A binder for this site on a fibronectin type-III domain-containing protein from Macrostomum lignano had to meet two kinds of chemistry at once. The strands and neighboring loops presented hydrophobic side chains among charged and polar ones, so covering the former risked burying the latter without partners. Nothing was measured: all structures and outcomes described here came from a model's predictions.

Target sequence, possibly one domain of the protein: MADSTNRQSAPTEALAEQLRIKELIPIGKPDSILLSWIRPSHVLPDKYIITYGAHVAKERVAGEIPGNRDTFQIINLKPNTRYFICITALKGNLHFETLVEARTRGSKGLSLFVAVKSFITSTKLVY

Starting design, a helical minibinder of 64 residues: EDEDEDEDILYFLKNFSERPVIRVIRNLKEYEENEFADRLEEMSLEYFGITYDEFEELMEELEQ

The predicted pose of the binder on its target:
Amino acid sequence: MADSTNRQSAPTEALAEQLRIKELIPIGKPDSILLSWIRPSHVLPDKYIITYGAHVAKERVAGEIPGNRDTFQIINLKPNTRYFICITALKGNLHFETLVEARTRGSKGLSLFVAVKSFITSTKLVY
Amino acid sequence: EDEDEDEDILYFLKNFSERPVIRVIRNLKEYEENEFADRLEEMSLEYFGITYDEFEELMEELEQ
Repeated sequence: MADSTNRQSAPTEALAEQLRIKELIPIGKPDSILLSWIRPSHVLPDKYIITYGAHVAKERVAGEIPGNRDTFQIINLKPNTRYFICITALKGNLHFETLVEARTRGSKGLSLFVAVKSFITSTKLVY
Repeated sequence: EDEDEDEDILYFLKNFSERPVIRVIRNLKEYEENEFADRLEEMSLEYFGITYDEFEELMEELEQ
């Protein structure tokens, strides 16, 4: 019923998948997170929108950058804090979202190991 | 602390191969994080057992 449009959009889902970024790596420092990725292989996005938040990935917009970019630095973050981050690649009315969890490093003075590696979660759902 | 940074770098190097690491180094330099980028480069060359010439070749490959 509501799914008929989605089924008629099956080529649209395949096209949105072409916007997938690859090998997203977050690197945490005390007040920033640097993101590095590989651009989509077969299409050039119009842009990327980077969002983040301590509770959900879309609380704040960190920036919008051209689709030929493969890196972005989120600044003015709290140290030793977990952030959810979303990179949305857009082209026309298509988008592809990639989510990652990353942590800023702690402040000096405590012997804590800060893991900067996080996992990547992608969503194919297009609305 | 430098020791925490080096431990984080070693953990990162254990989980990635040369090409993703070299991409990160280039991107750190773009954002003027040069001290960290230089340390990561130094440790990466030692960890992966590659020469500076090999590093430069891999860096050039990123532009292709």

Trial 1 introduced Y31E in the binder's second helix, where the tyrosine rested against target residues L34, T71, F72 and Q73. Predicted affinity fell sharply relative to the starting design. The model could not place the variant reliably, probably because a short, charged side chain could not replace the ring's broad contact surface.

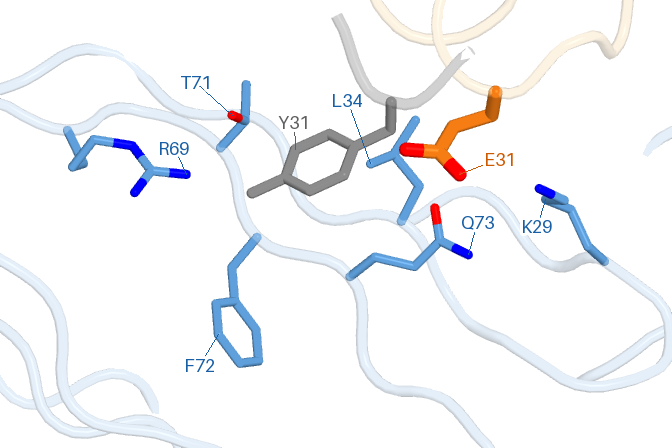
Y31E near target L34, T71, F72 and Q73, with the old side chain gray, the new one orange and target residues blue. These views use one predicted model apiece and draw its polar contacts as dashes; the description keeps to bonds found in a majority of the models.

Trial 2 made R23I in the same helix, replacing an arginine that formed a salt bridge with target E23 and touched target I38. The predicted effect was positive, and this became the best design so far. Isoleucine kept the I38 contact while the pose shifted: binder F16 reached target E23, binder P20 reached target I38, and binder N27 hydrogen-bonded to the backbone of target D70. Binder D8 lost its salt bridge to target R105, and binder Y31 left target F72. A compact hydrophobe beside I38 apparently offered more than the ion pairs given up.

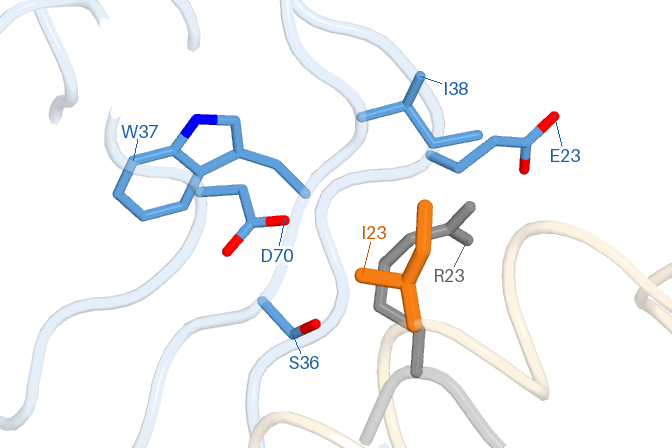
R23I beside target E23, I38 and D70.

Trial 3 combined F16H+P20M. Binder F16, in the loop before the second helix, touched target E23, I25 and V114, while P20, within that helix, touched target E23 and I38. The pair was computed to be unfavorable. Methionine extended to target I25, S36 and W37, and binder S17 gained a hydrogen bond to target E23, but histidine retained only I25 and binder V24 lost that contact. The lost packing may have outweighed the gains, although neither change was isolated.

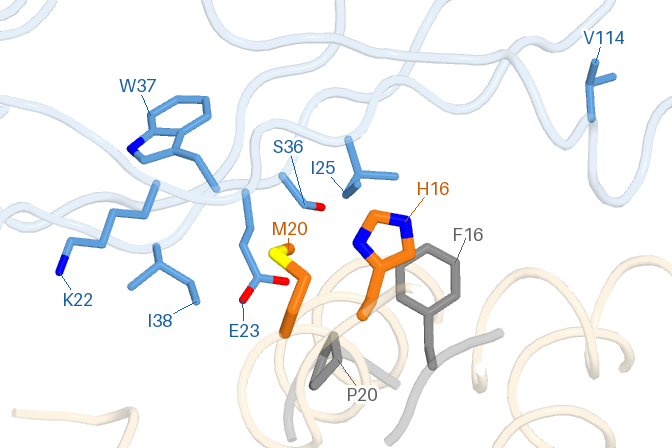
F16H+P20M among target E23, I25, W37, I38 and V114.

Trial 4 paired F12I+P20M, again replacing the proline next to target E23 and I38, along with a first-helix phenylalanine that touched target I25 and L112. Predicted affinity rose, and both changes were carried forward with R23I. I12 only grazed target I25, whereas M20 spanned target E23, I25, S36, W37 and I38. Binder S17 bonded to target E23 through both backbone and side chain, while binder Y31 lost target T71. Methionine's reach offered a plausible explanation, but its presence in trial 3 showed that the accompanying change mattered too.

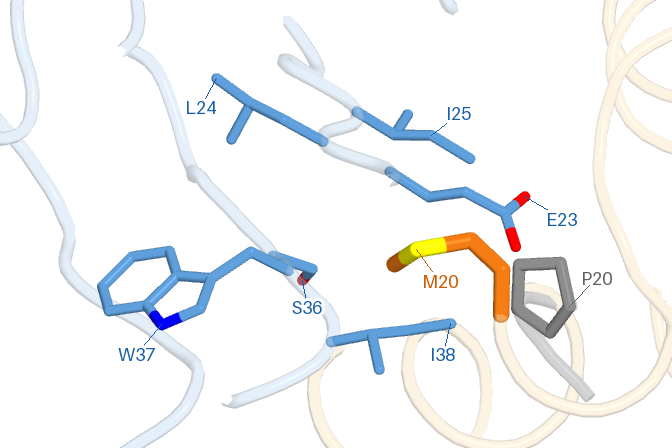
P20M against target E23, I25, S36, W37 and I38.

Trial 5 tested M20Q alone, at the methionine spanning target E23, I25, S36, W37 and I38. The predicted effect was strongly negative. Glutamine held only I25, and binder R19 and V24 lost target I38 and I25, respectively, although binder L28 gained target L34. Because glutamine is similar in length to methionine, the result suggested that this patch needed a nonpolar side chain as well as reach.

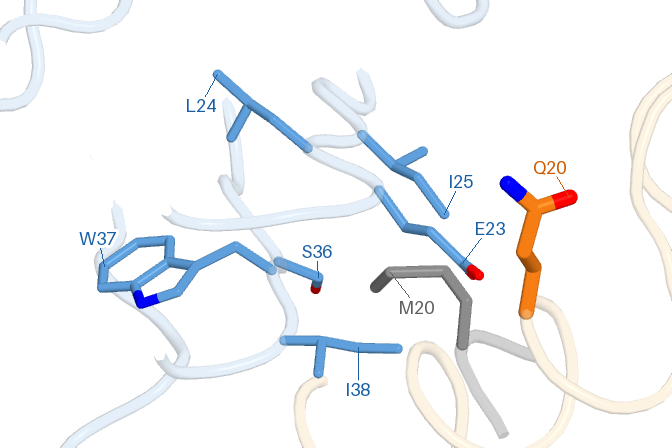
M20Q with target E23, I25, W37 and I38.

In trial 6, R19E+L62K altered a second-helix arginine lying against target I38 and a fourth-helix leucine with no stable target contact. Predicted affinity was essentially unchanged, and neither change was retained. E19 still touched I38, and K62 found no partner. The contact at binder position 19 probably relied on the side chain's hydrocarbon portion, which would explain the tolerance of charge reversal.

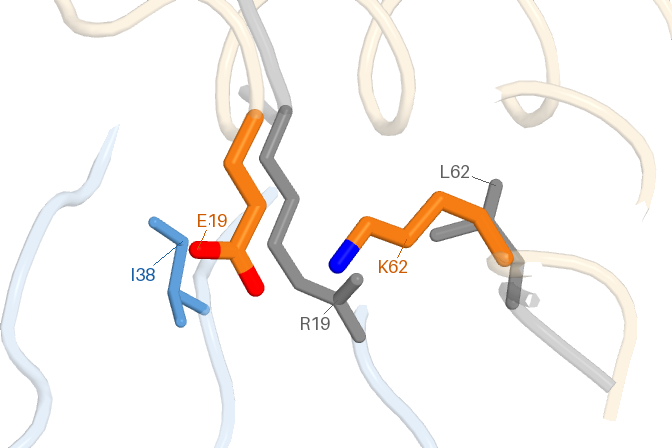
R19E+L62K, with target I38 drawn.

Trial 7 introduced Y11V+S17Y. Binder Y11, in the first helix, had no persistent target contact, while the loop residue S17 hydrogen-bonded to target E23. The variant was far inferior by the score to the best design so far. No dependable binding arrangement emerged. A bulky ring may have disrupted the close polar fit of serine, though a contribution from Y11V could not be excluded.

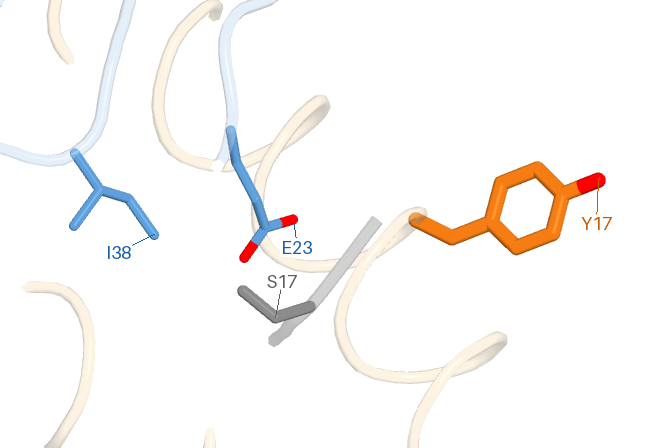
S17Y near target E23 and I38, with the variant overlaid on the earlier design's pose.

Trial 8 made M20L+F36M, changing the methionine on the target patch around I25 and I38 and a third-helix phenylalanine without a stable target contact. Predicted affinity fell. Leucine kept the methionine's partners and added target L24, binder M36 reached target S111, L112 and F113, and binder N27 gained a hydrogen bond to target T71. These added contacts did not explain the decline.

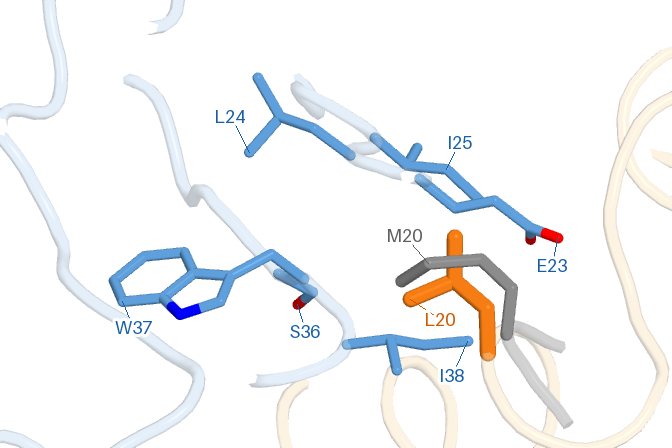
M20L beside target L24, I25, W37 and I38.

Trial 9 combined M20N+Q64F, replacing the same broadly engaged methionine and the binder's terminal glutamine, which had no lasting target contact. The combination was computed to be highly unfavorable. N20 hydrogen-bonded to the side chain and backbone of target E23 and kept I38, but gave up target I25, S36 and W37. Binder R19 lost target I38, binder D8 and L28 gained contacts, and F64 remained unengaged. As with glutamine, a polar amide seemed a poor substitute for nonpolar coverage.

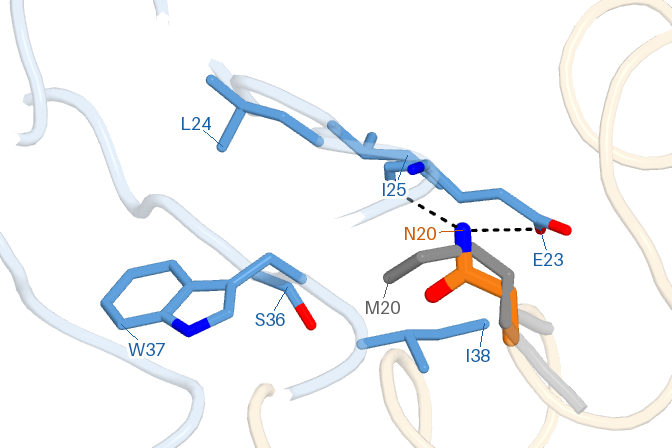
M20N near target E23, I25, W37 and I38.

Trial 10 tested F16H+F36L. Binder F16 then lay against target E23 and I25, and binder F36 had no stable partner. The variant was superior by the score and became the best design so far. H16 kept I25 and hydrogen-bonded to E23, while L36 met target F113. Histidine plausibly suited a boundary between an acid and a hydrophobe, but the credit could not be divided between the changes. In trial 3, with F12 and F36 still in the binder, histidine had not formed this bond.

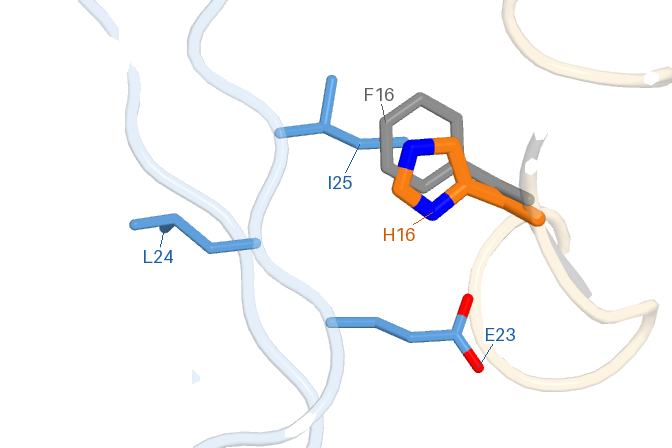
F16H next to target E23, L24 and I25.

Trial 11 introduced I23M at the binder isoleucine that rested on target I38. A large fall in predicted affinity followed. Methionine touched both I38 and target D70, and binder M20 gained target L24, but binder N27 lost a hydrogen bond to D70. The longer side chain may have intruded on that polar contact. Together with the original arginine, this pointed to a preference for a compact residue here.

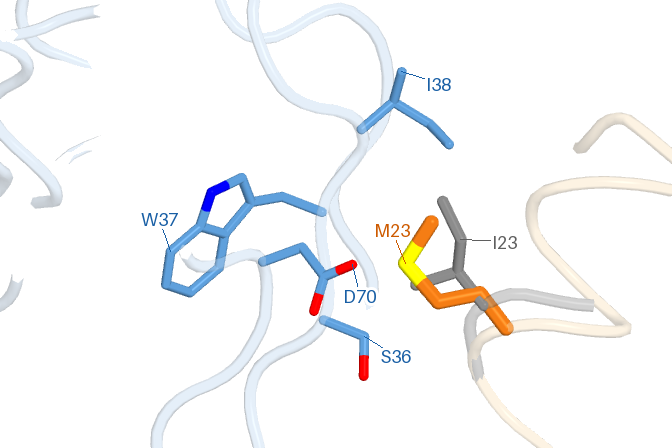
I23M between target I38 and D70.

Trial 12 made Y31E+L62V, where binder Y31 touched target L34 and Q73 and binder L62 brushed target R39. The predicted effect was negative. E31 kept L34 and formed a salt bridge with target K29, while V62 had no stable contact. However, binder N27 lost a hydrogen bond to target D70, and binder E30 lost its salt bridge to target R69. The new ion pair apparently failed to compensate for the ring and these neighboring interactions.

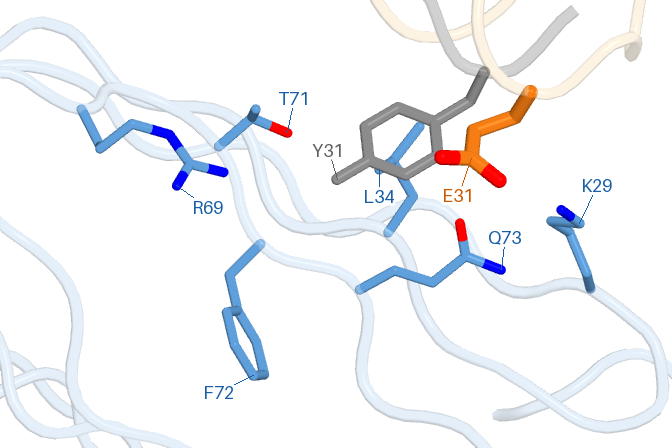
Y31E among target K29, L34, R69 and Q73.

Trial 13 paired Y31E+F55Y, replacing the tyrosine on target L34 and Q73 and a fourth-helix phenylalanine with no regular target contact. This variant was inferior by the score. E31 touched only L34, Y55 gained no partner, and the same bonds to target D70 and R69 disappeared. The repetition suggested that the ring helped position this stretch of the binder's helix.

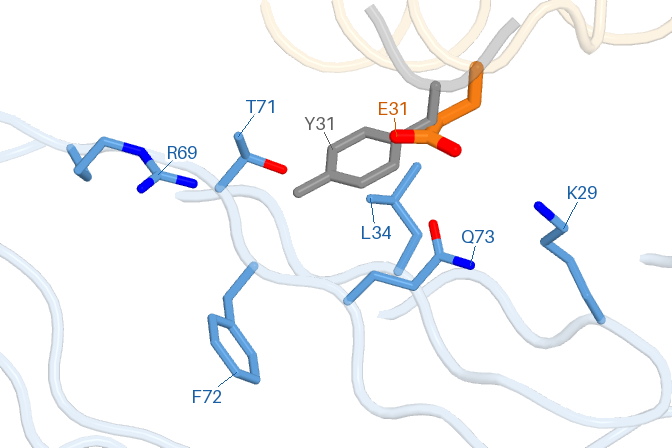
Y31E with target L34, R69 and Q73.

In trial 14, D4E+L62V changed a first-helix aspartate without a stable target contact and the leucine that grazed target R39. The predicted effect was neutral, and the best design so far was kept. Neither new residue engaged the target consistently. This apparent tolerance of L62V made Y31E the likelier cause of the decline in trial 12.

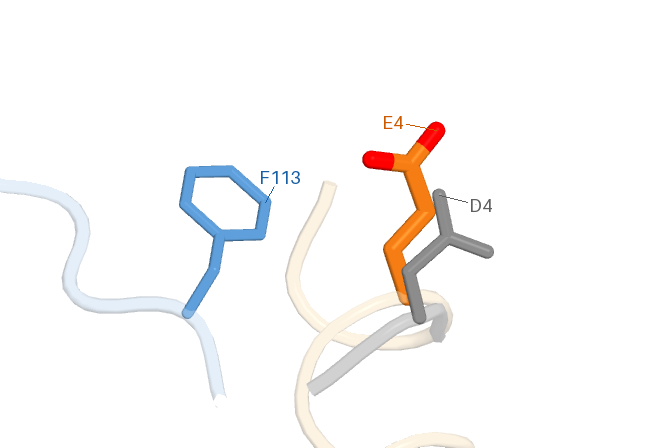
D4E, with target F113 drawn.

Trial 15 combined I22V+Y31E in the binder's second helix. I22 had no persistent target contact, whereas Y31 lay on target L34 and Q73. Predicted affinity fell steeply. The model found no reliable placement, as in trial 1. Loss of the ring was the likely main cause, although shortening I22 might also have weakened the binder's own packing.

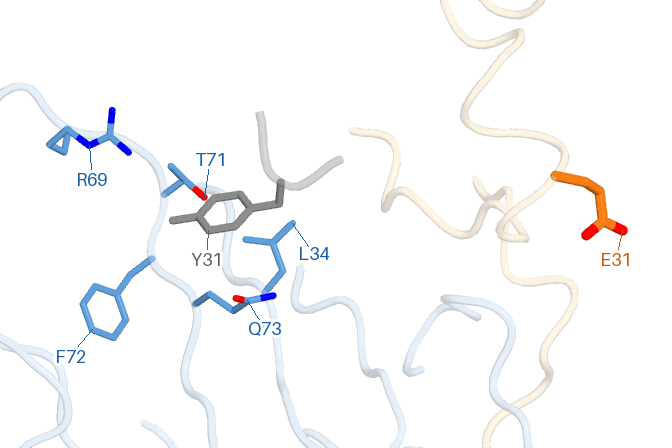
Y31E near target L34 and Q73, with the variant overlaid on the earlier design's pose.

Trial 16 introduced N27A+Y31F. Binder N27 hydrogen-bonded to target S36 and to the side chain and backbone of target D70, and also touched target T71; binder Y31 contacted target L34 and Q73. The changes were computed to be unfavorable. F31 preserved both ring contacts, but A27 made only glancing contact with target L34, S36 and T71. The missing hydrogen bonds were the more likely explanation, though the tyrosine hydroxyl was not tested separately.

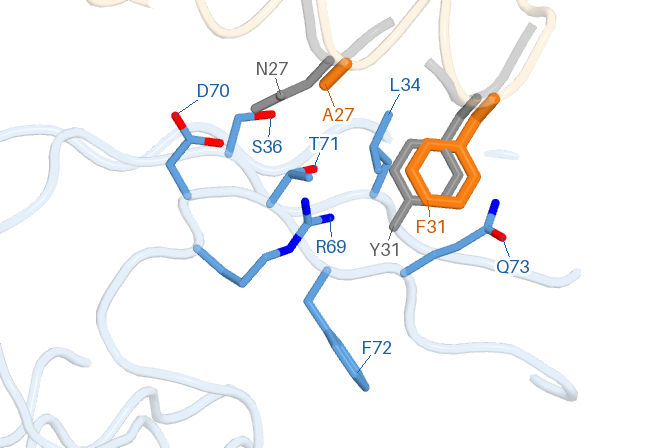
N27A+Y31F against target L34, S36, D70, T71 and Q73.

Trial 17 tested M20L+L62F, at the methionine covering target E23, I25, S36, W37 and I38 and the leucine just reaching target R39. The predicted effect was negative. L20 gained target L24 but lost S36, while F62 barely reached R39. Since both M20L variants declined, branched leucine may have fitted this surface less well than flexible methionine, although it was never tested alone.

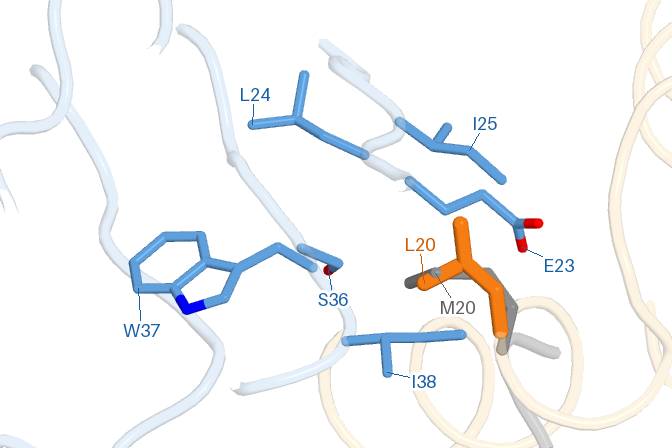
M20L with target L24, I25, S36, W37 and I38.

The best design overall came from trial 10 and carried F12I+F16H+P20M+R23I+F36L. It was far superior by the score to the starting design, and its interface was predicted with confidence.

Final sequence: EDEDEDEDILYILKNHSERMVIIVIRNLKEYEENELADRLEEMSLEYFGITYDEFEELMEELEQ

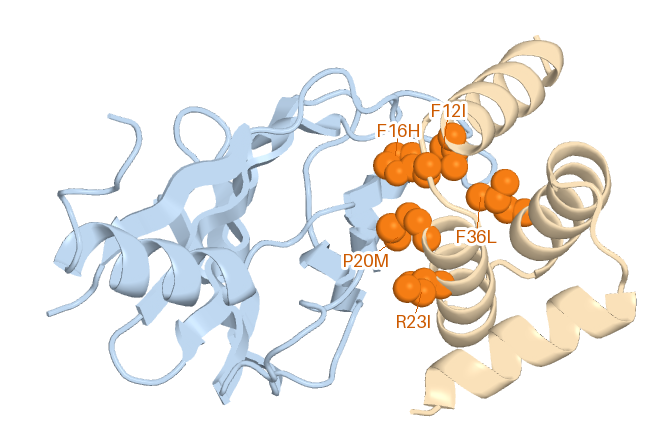
The final complex, with the target pale blue, the binder pale orange and side chains that differ from the start as orange spheres.

The predictions favored an interface built on the binder's second helix. They preferred a long, flexible, nonpolar methionine at position 20 across target I25, W37 and I38, a compact isoleucine at 23 against target I38, and an aromatic ring at 31 over target L34 and Q73. Around these, the favored design paired binder H16 and the small S17 with target E23, and binder N27 with target S36 and D70. Binder R26, E30 and E33 formed salt bridges with target D70, R69 and K29, respectively, and binder I9, I12 and L36 helped cover target F113, though none of these contacts was tested in isolation.

Binder positions 4, 19 and 62 appeared tolerant. The predictions argued against polar amides at 20, longer side chains at 23 and glutamate at 31. On the weaker evidence of paired changes, they also disfavored leucine at 20, a bulky ring at 17 and removal of the hydrogen-bonding amide at 27.